Q: A phenylalanine on a loop of the target, the transcriptional regulator MraZ from the PVC group, nestles against two helices of a minibinder. What surrounds it in these starting sequences?

Target: MGVVREKSIYVGEYDHSVDGKGRITVPSKWRFKGDDREVYLVMPNPGSYLTVYPPRMIERFEESISDIGMADEDGQDLLMDLFAKSDSIGCDKQGRIILSEGLRAHAGIKKEAILVGNFTSFSIWCSERYRGRKPRDLRSLHKTIQSLKV

Starting binder: SNISPMFRLFLRILLLIIEFGQEKGGTVEEFLAFLKNELANTEDERAAEKDPKKKRDLQAIINFLESMIYSIENEGATFDELMAVIKKALQ

A model of the two together, with the target as the first chain:
């Protein structure tokens, strides 16, 4: 037996403007109970977008990271580099987070961004970059190869 | 086993995502959508990567993501079964 919790999974896509200070609104549907006055962890992804982890997930990250042993120097170096480029960002009263200039530059975000739900996190993309993506379906390549055989 | 640091970190984060997602009411179907997004993003990352060692690590991640997707879609894998596979890979 346990307390039934409201579902707090990030789903959907939201277009948002980024203001002159780099502020972007976290959608109201994604501001779960207990997130007030907490910080989000924003990490640059090598694929030129940002991943935003919810406040409560940060504690789990810290526990997981502390378990990486001293003998795993390459793993520790990778984490140090990632966290050095990351930011812990709180919401303002209107549910906005401030993306640093470095994070915006990494993702190519200027005036328009799209927030994409991704289960326990969400991503922030440059809108043009996201909408310009081709469908990720390797079956198109397979079909092309198969047509050459006929 | 001697999995790369990058792949080990990927597995640890993936395990955390499953555990946290279950706690927050996530379903295997929603996790499947996450896996497909991560696969697509990782394929893009690998295509742009120039370092052969990192490309190899990204391919290992791609292969693992594909196997998990297959397990869910074709074998009805549960969260417990997916976590067991990840934990075994971390040993």

A: That is the target's F119. Binder helix 1 also lies along target M57, R60 and F61, while helix 2 passes N118 and Y49. Nothing is measured in a lab: structures and outcomes alike are computed predictions.

Q: The first step combines P5K and E23Q in binder helix 1 with A40E in helix 2. P5 touches target D74, E23 pairs with R5 and R60, and A40 meets R136. Does this weaken the interaction?

A: Yes, the predicted interaction weakens, so the starting design stays. K5 and E40 form salt bridges with target D74 and R133, but Q23 only grazes R60. Losing E23's bridges may outweigh the gains, though no substitution is isolated.

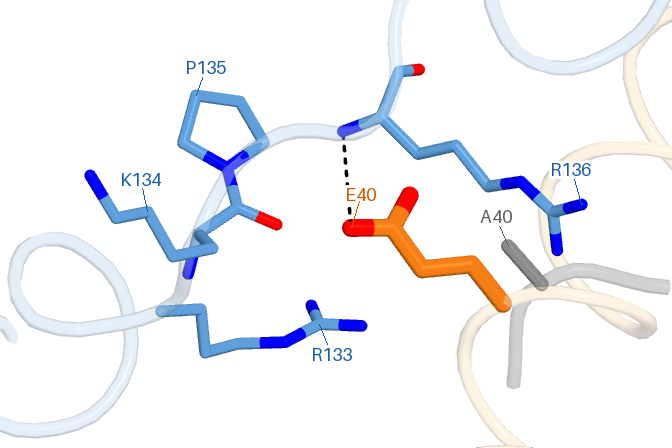
A40E beside target R133 and R136, with the old side chain gray, the new one orange and target residues blue. Only one of the repeated predictions is pictured each time, with dashes for its possible hydrogen bonds; the text counts only contacts that most of the models share.

Q: Binder K24, in helix 1, makes a backbone hydrogen bond with target S8, near R5 and R56. Is the effect of K24Q on affinity positive, negative, or null?

A: Positive, as predicted affinity rises, and this becomes the best design so far. Q24 keeps the backbone bond and probably relieves repulsion from those arginines.

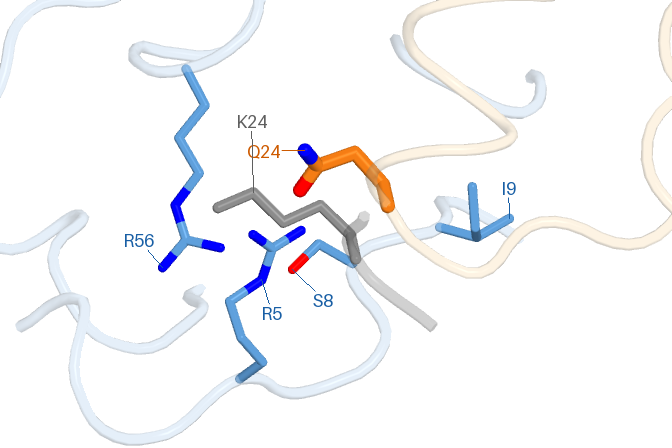
K24Q with target R5, S8 and R56.

Q: Binder F34, in helix 2, rests against target N118 and F119. Should F34V be avoided?

A: Yes, predicted binding drops sharply, and it is discarded. V34 touches the same residues, and binder F79 now reaches F119. Valine may fill this space poorly in the present design, but the contacts alone don't explain the loss.

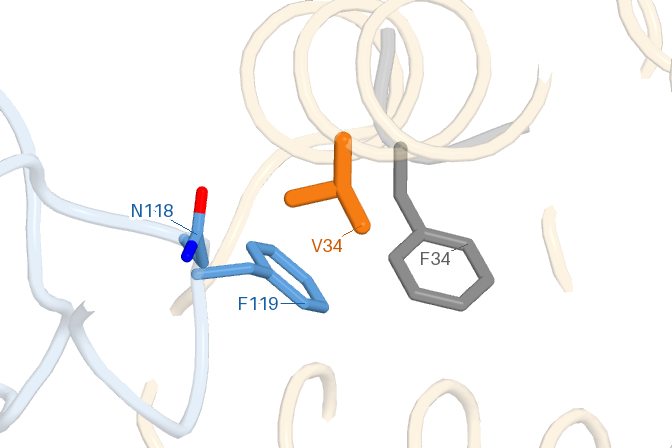
F34V with target N118 and F119.

Q: Binder R12 touches target I68, F34 meets N118 and F119, and D44 pairs with R133. Do R12G, F34I and D44F together weaken the interaction?

A: Yes, it weakens in the model, and none is kept. G12 scarcely reaches target I68, I34 keeps its neighbours, and F44 trades the salt bridge for contact with R129. The binder shifts and loses hydrogen bonds to N118 and Y49, which may contribute.

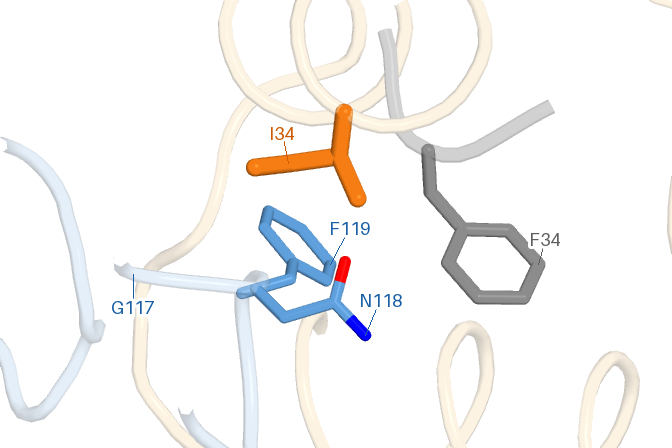
F34I with target G117, N118 and F119.

Q: Binder E30, in helix 2, forms a salt bridge with target K7 and leans on F119. Is the effect of E30S positive, negative, or null?

A: Strongly negative for predicted affinity, so E30 stays. Serine still touches F119, but the K7 bridge goes, as does the one from binder D44 to target R133. The acid's reach and charge probably matter here.

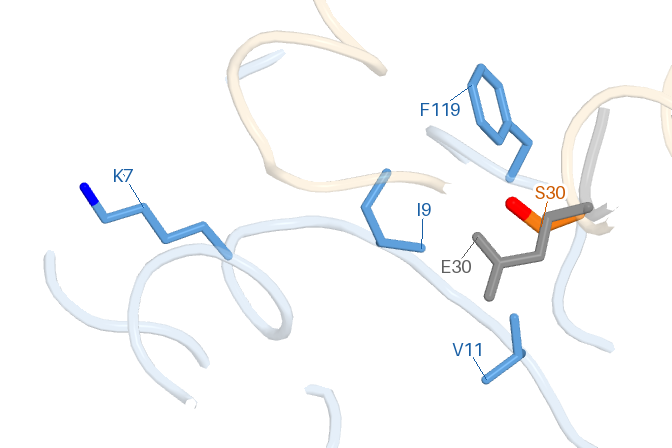
E30S with target K7, I9, V11 and F119.

Q: In binder helix 1, L16 touches target F61, and F20 meets R56, M57, R60 and T120. The binder's loop residue G26 skims I9 and F119. Should the combination of L16N, F20Q and G26F be avoided?

A: Yes, expected binding falls steeply, and it is dropped. The binder cannot be placed reliably, so its new contacts are unknown. Polar amides may suit this largely hydrophobic patch poorly, though replacing the loop glycine could also hurt.

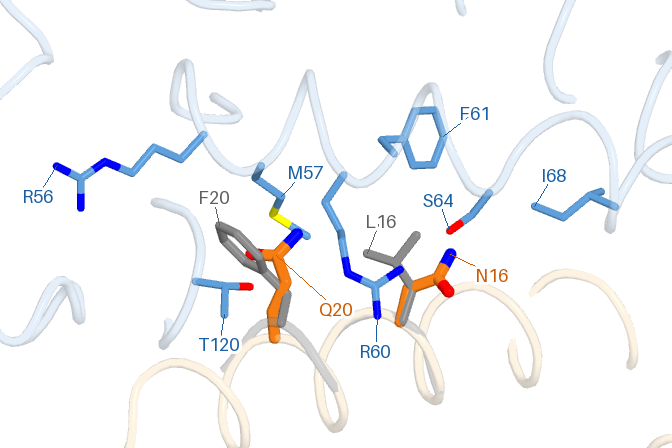
F20Q and L16N, laid onto the earlier design's pose, with target M57, R60 and F61.

Q: Binder E19, in helix 1, pairs with target R60. Does E19L weaken the interaction?

A: Yes, greatly, according to the prediction, so E19 remains. No trustworthy arrangement of the complex emerges. Leucine cannot balance arginine's charge, which suggests that the salt bridge helps position this helix.

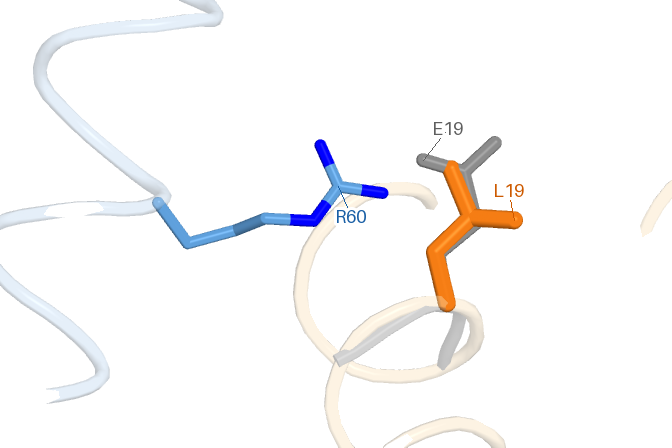
E19L, laid onto the earlier design's pose, with target R60.

Q: Binder L9, early in helix 1, sits against target L78 and L79. Is the effect of L9M positive, negative, or null?

A: Essentially null for computed affinity, and it isn't carried forward. M9 touches target I68 and L79, apparently exchanging one hydrophobic contact for a comparable one.

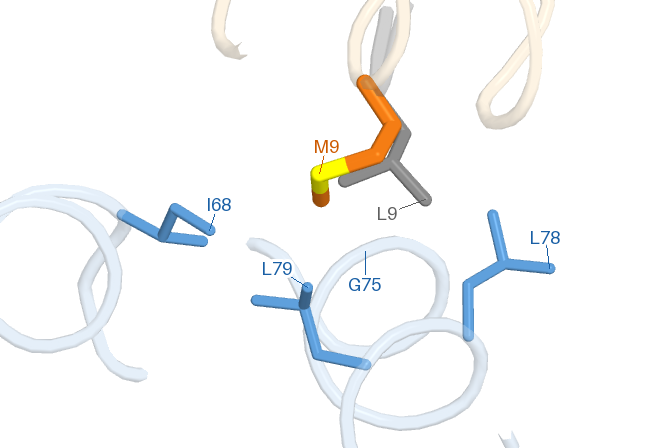
L9M with target I68, L78 and L79.

Q: Binder I17 contacts target M57 and F119, G25 brushes K7 and I9, and E30 pairs with K7. Should making I17F, G25D and E30K together be avoided?

A: Yes, modelled binding drops a long way, and all are discarded. The binder shifts, F17 leaves target F119 for Y53, and D25 bridges to K7, while K30 lies against I9, V11 and F119. Losing the acid at 30 plausibly contributes, as with E30S, but the blame can't be divided.

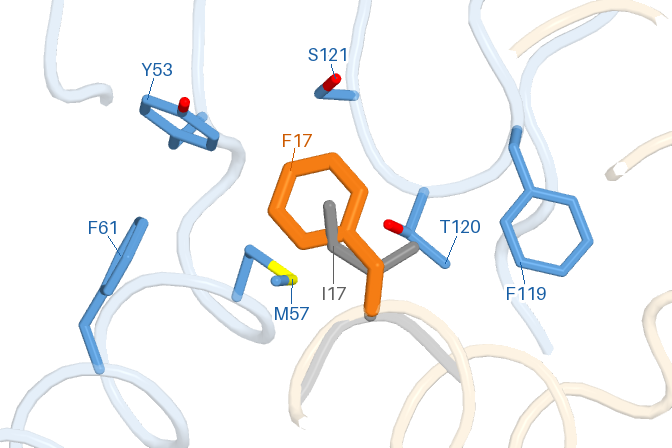
I17F with target Y53, M57 and F119.

Q: Binder Q24 holds target S8 through its backbone. Does Q24D weaken the interaction?

A: Yes, the prediction is weaker, and Q24 stays. D24 keeps that bond and gains a salt bridge with target R56, but binder E19 loses its bridge to R60. That may be a poor trade, and neutral glutamine fares better than either charge tried here.

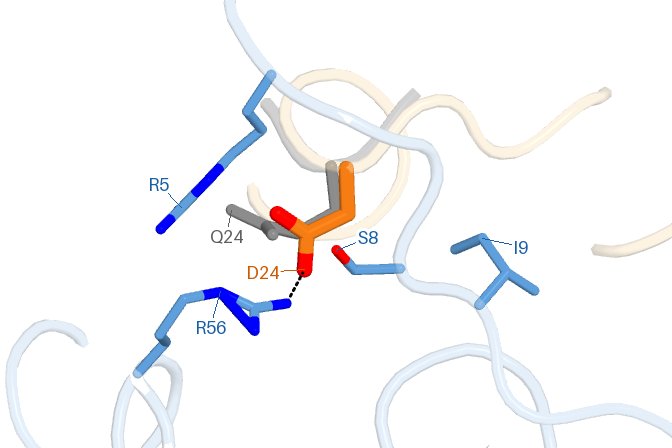
Q24D with target R5, S8 and R56.

Q: Binder E43, in helix 2, pairs with target K143. Is the effect of E43Q positive, negative, or null?

A: About null for predicted affinity, so the best design so far stands. Q43 loses the bridge and only brushes target R136, suggesting that this charge pair contributes little.

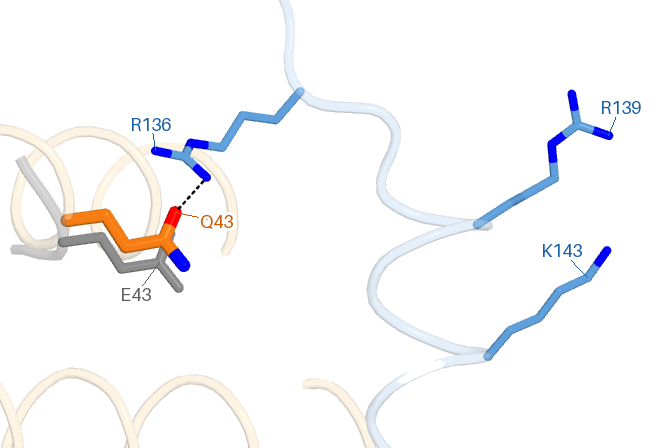
E43Q with target R136, R139 and K143.

Q: Binder G25 lightly contacts target K7 and I9, F34 meets N118 and F119, and N37 hydrogen-bonds to N118. Should the set G25K, F34W and N37T be avoided?

A: Yes, computed binding drops, and the set is rejected. W34 keeps the same partners, K25 lies against target K7, and binder positions 37 and 38 lose their hydrogen bonds to N118. Either the adjacent positive charges or the missing bonds could contribute.

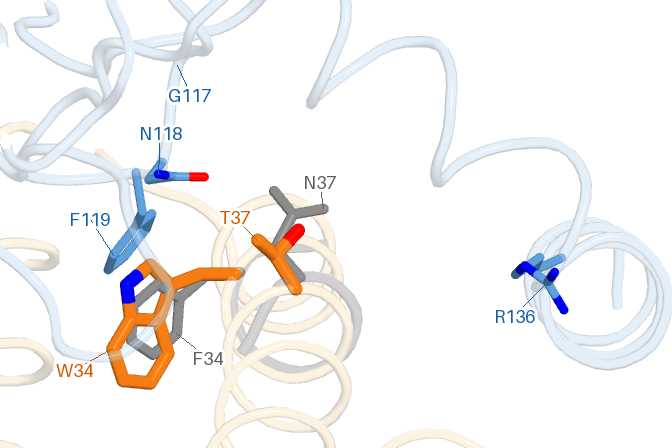
F34W and N37T with target N118, F119 and R136.

Q: Returning to binder L9, against target L78 and L79, does L9N weaken the interaction?

A: No, the modelled interaction is essentially unaffected, and L9 is retained. The binder shifts, N9 hydrogen-bonds to the backbone of target D74, and binder R8 pairs with D74. These polar contacts may compensate for the lost leucine.

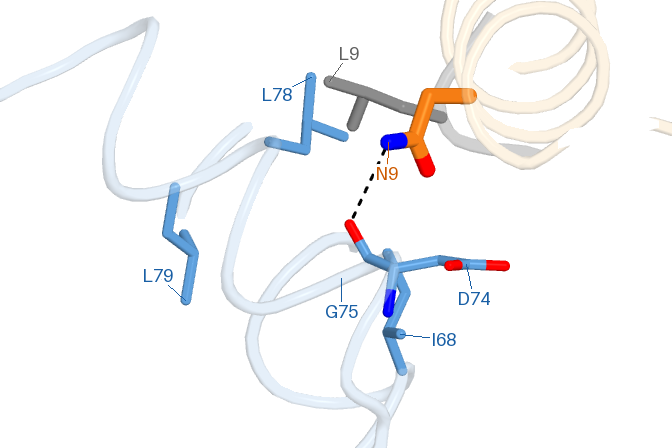
L9N with target D74, L78 and L79.

Q: Binder N37, in helix 2, hydrogen-bonds to target N118. Is the effect of N37Q positive, negative, or null?

A: Null, near enough, in the prediction, so N37 stays. Q37 keeps that bond and adds one to the backbone of target G117. Either amide seems sufficient.

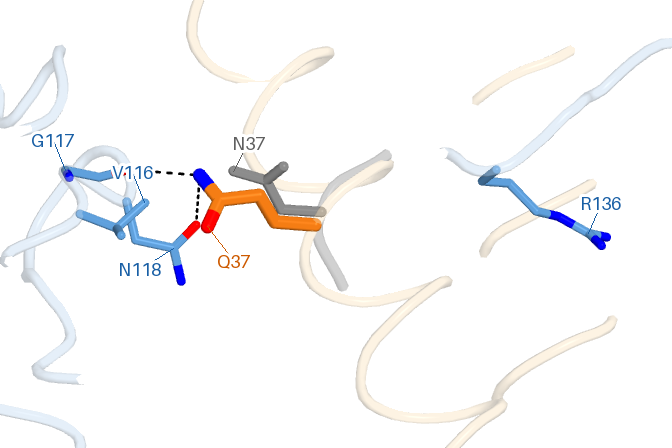
N37Q with target G117 and N118.

Q: Binder F20 lies against target R56, M57, R60 and T120, F34 meets N118 and F119, and K36 in helix 2 just reaches S140. Should the combination of F20V, F34S and K36Y be avoided?

A: No, it boosts predicted binding and becomes the best design so far. V20 keeps all those partners except R56, S34 keeps N118, and Y36 settles against target L138 and L141. Binder Q24 now touches R56, and F79 touches F119. Tyrosine's new hydrophobic contacts may offset the smaller side chains, but no substitution can be credited alone, and F34V warns against assuming that F34S helps by itself.

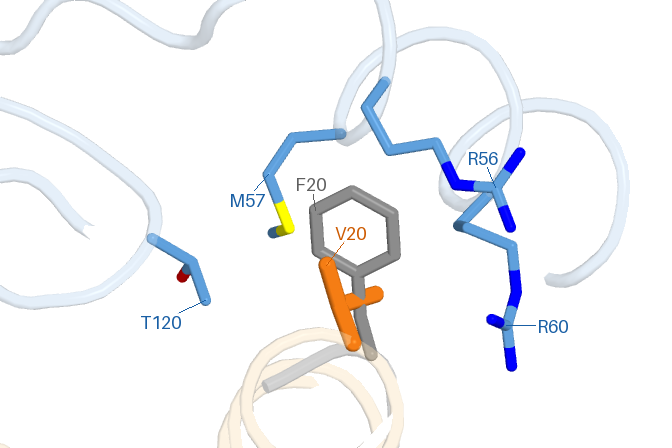
F20V with target R56, M57, R60 and T120.

Q: Binder N41, in helix 2, hydrogen-bonds to target Y49 and R133. Does N41V weaken the interaction?

A: No, the predicted interaction hardly changes, and N41 is kept. V41 rests against target Y49 and W125, so nonpolar contact may make up for the lost hydrogen bonds.

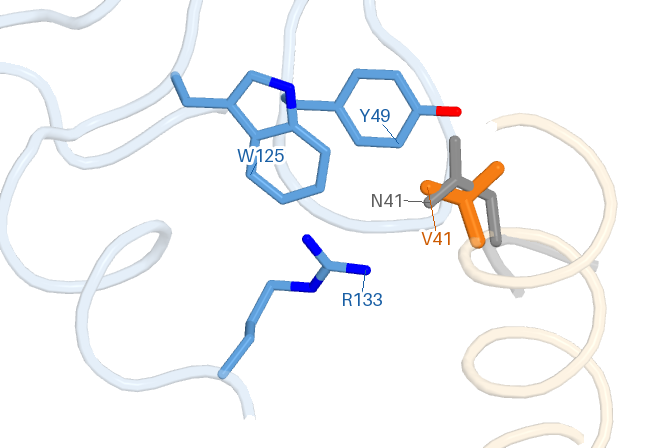
N41V with target Y49, W125 and R133.

Q: Which design comes out best overall?

A: The one carrying F20V, K24Q, F34S and K36Y. It is predicted to bind better than the start, with a confidently modelled interface.

Final binder: SNISPMFRLFLRILLLIIEVGQEQGGTVEEFLASLYNELANTEDERAAEKDPKKKRDLQAIINFLESMIYSIENEGATFDELMAVIKKALQ

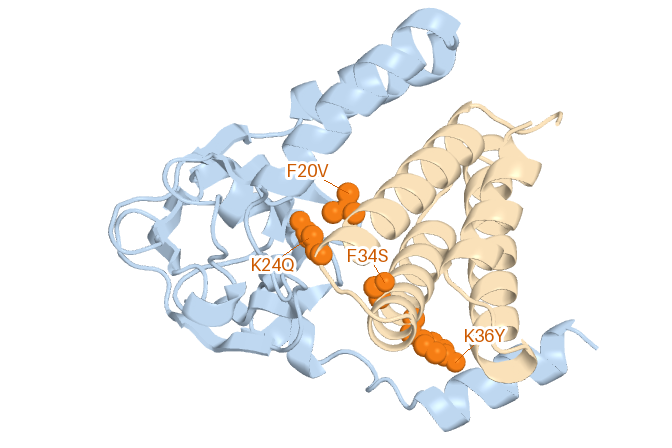
The whole final complex, with the target pale blue, the binder pale orange and side chains that differ from the start as orange spheres.

Q: What does this target want from a binder?

A: The predictions favor acids at binder positions 19 and 30, facing target R60 and K7, and neutral glutamine at 24, near R5 and R56. They retain hydrophobic binder residues I13, L16 and V20 over the target's M57 and F61 patch, with I17, F31 and F79 around F119. Binder N37 and E38 supply hydrogen bonds to target N118, and Y36 reaches L138 and L141, though its support comes only alongside V20 and S34. Binder positions 9, 41 and 43 tolerate the alternatives tried.

The predictions argue against removing either key acid, placing lysine or aspartate at 24, making F34V alone, or combining polar residues at 16 and 20 with a bulky one at 26. A new salt bridge is no guarantee of better predicted binding, especially when an existing one is lost.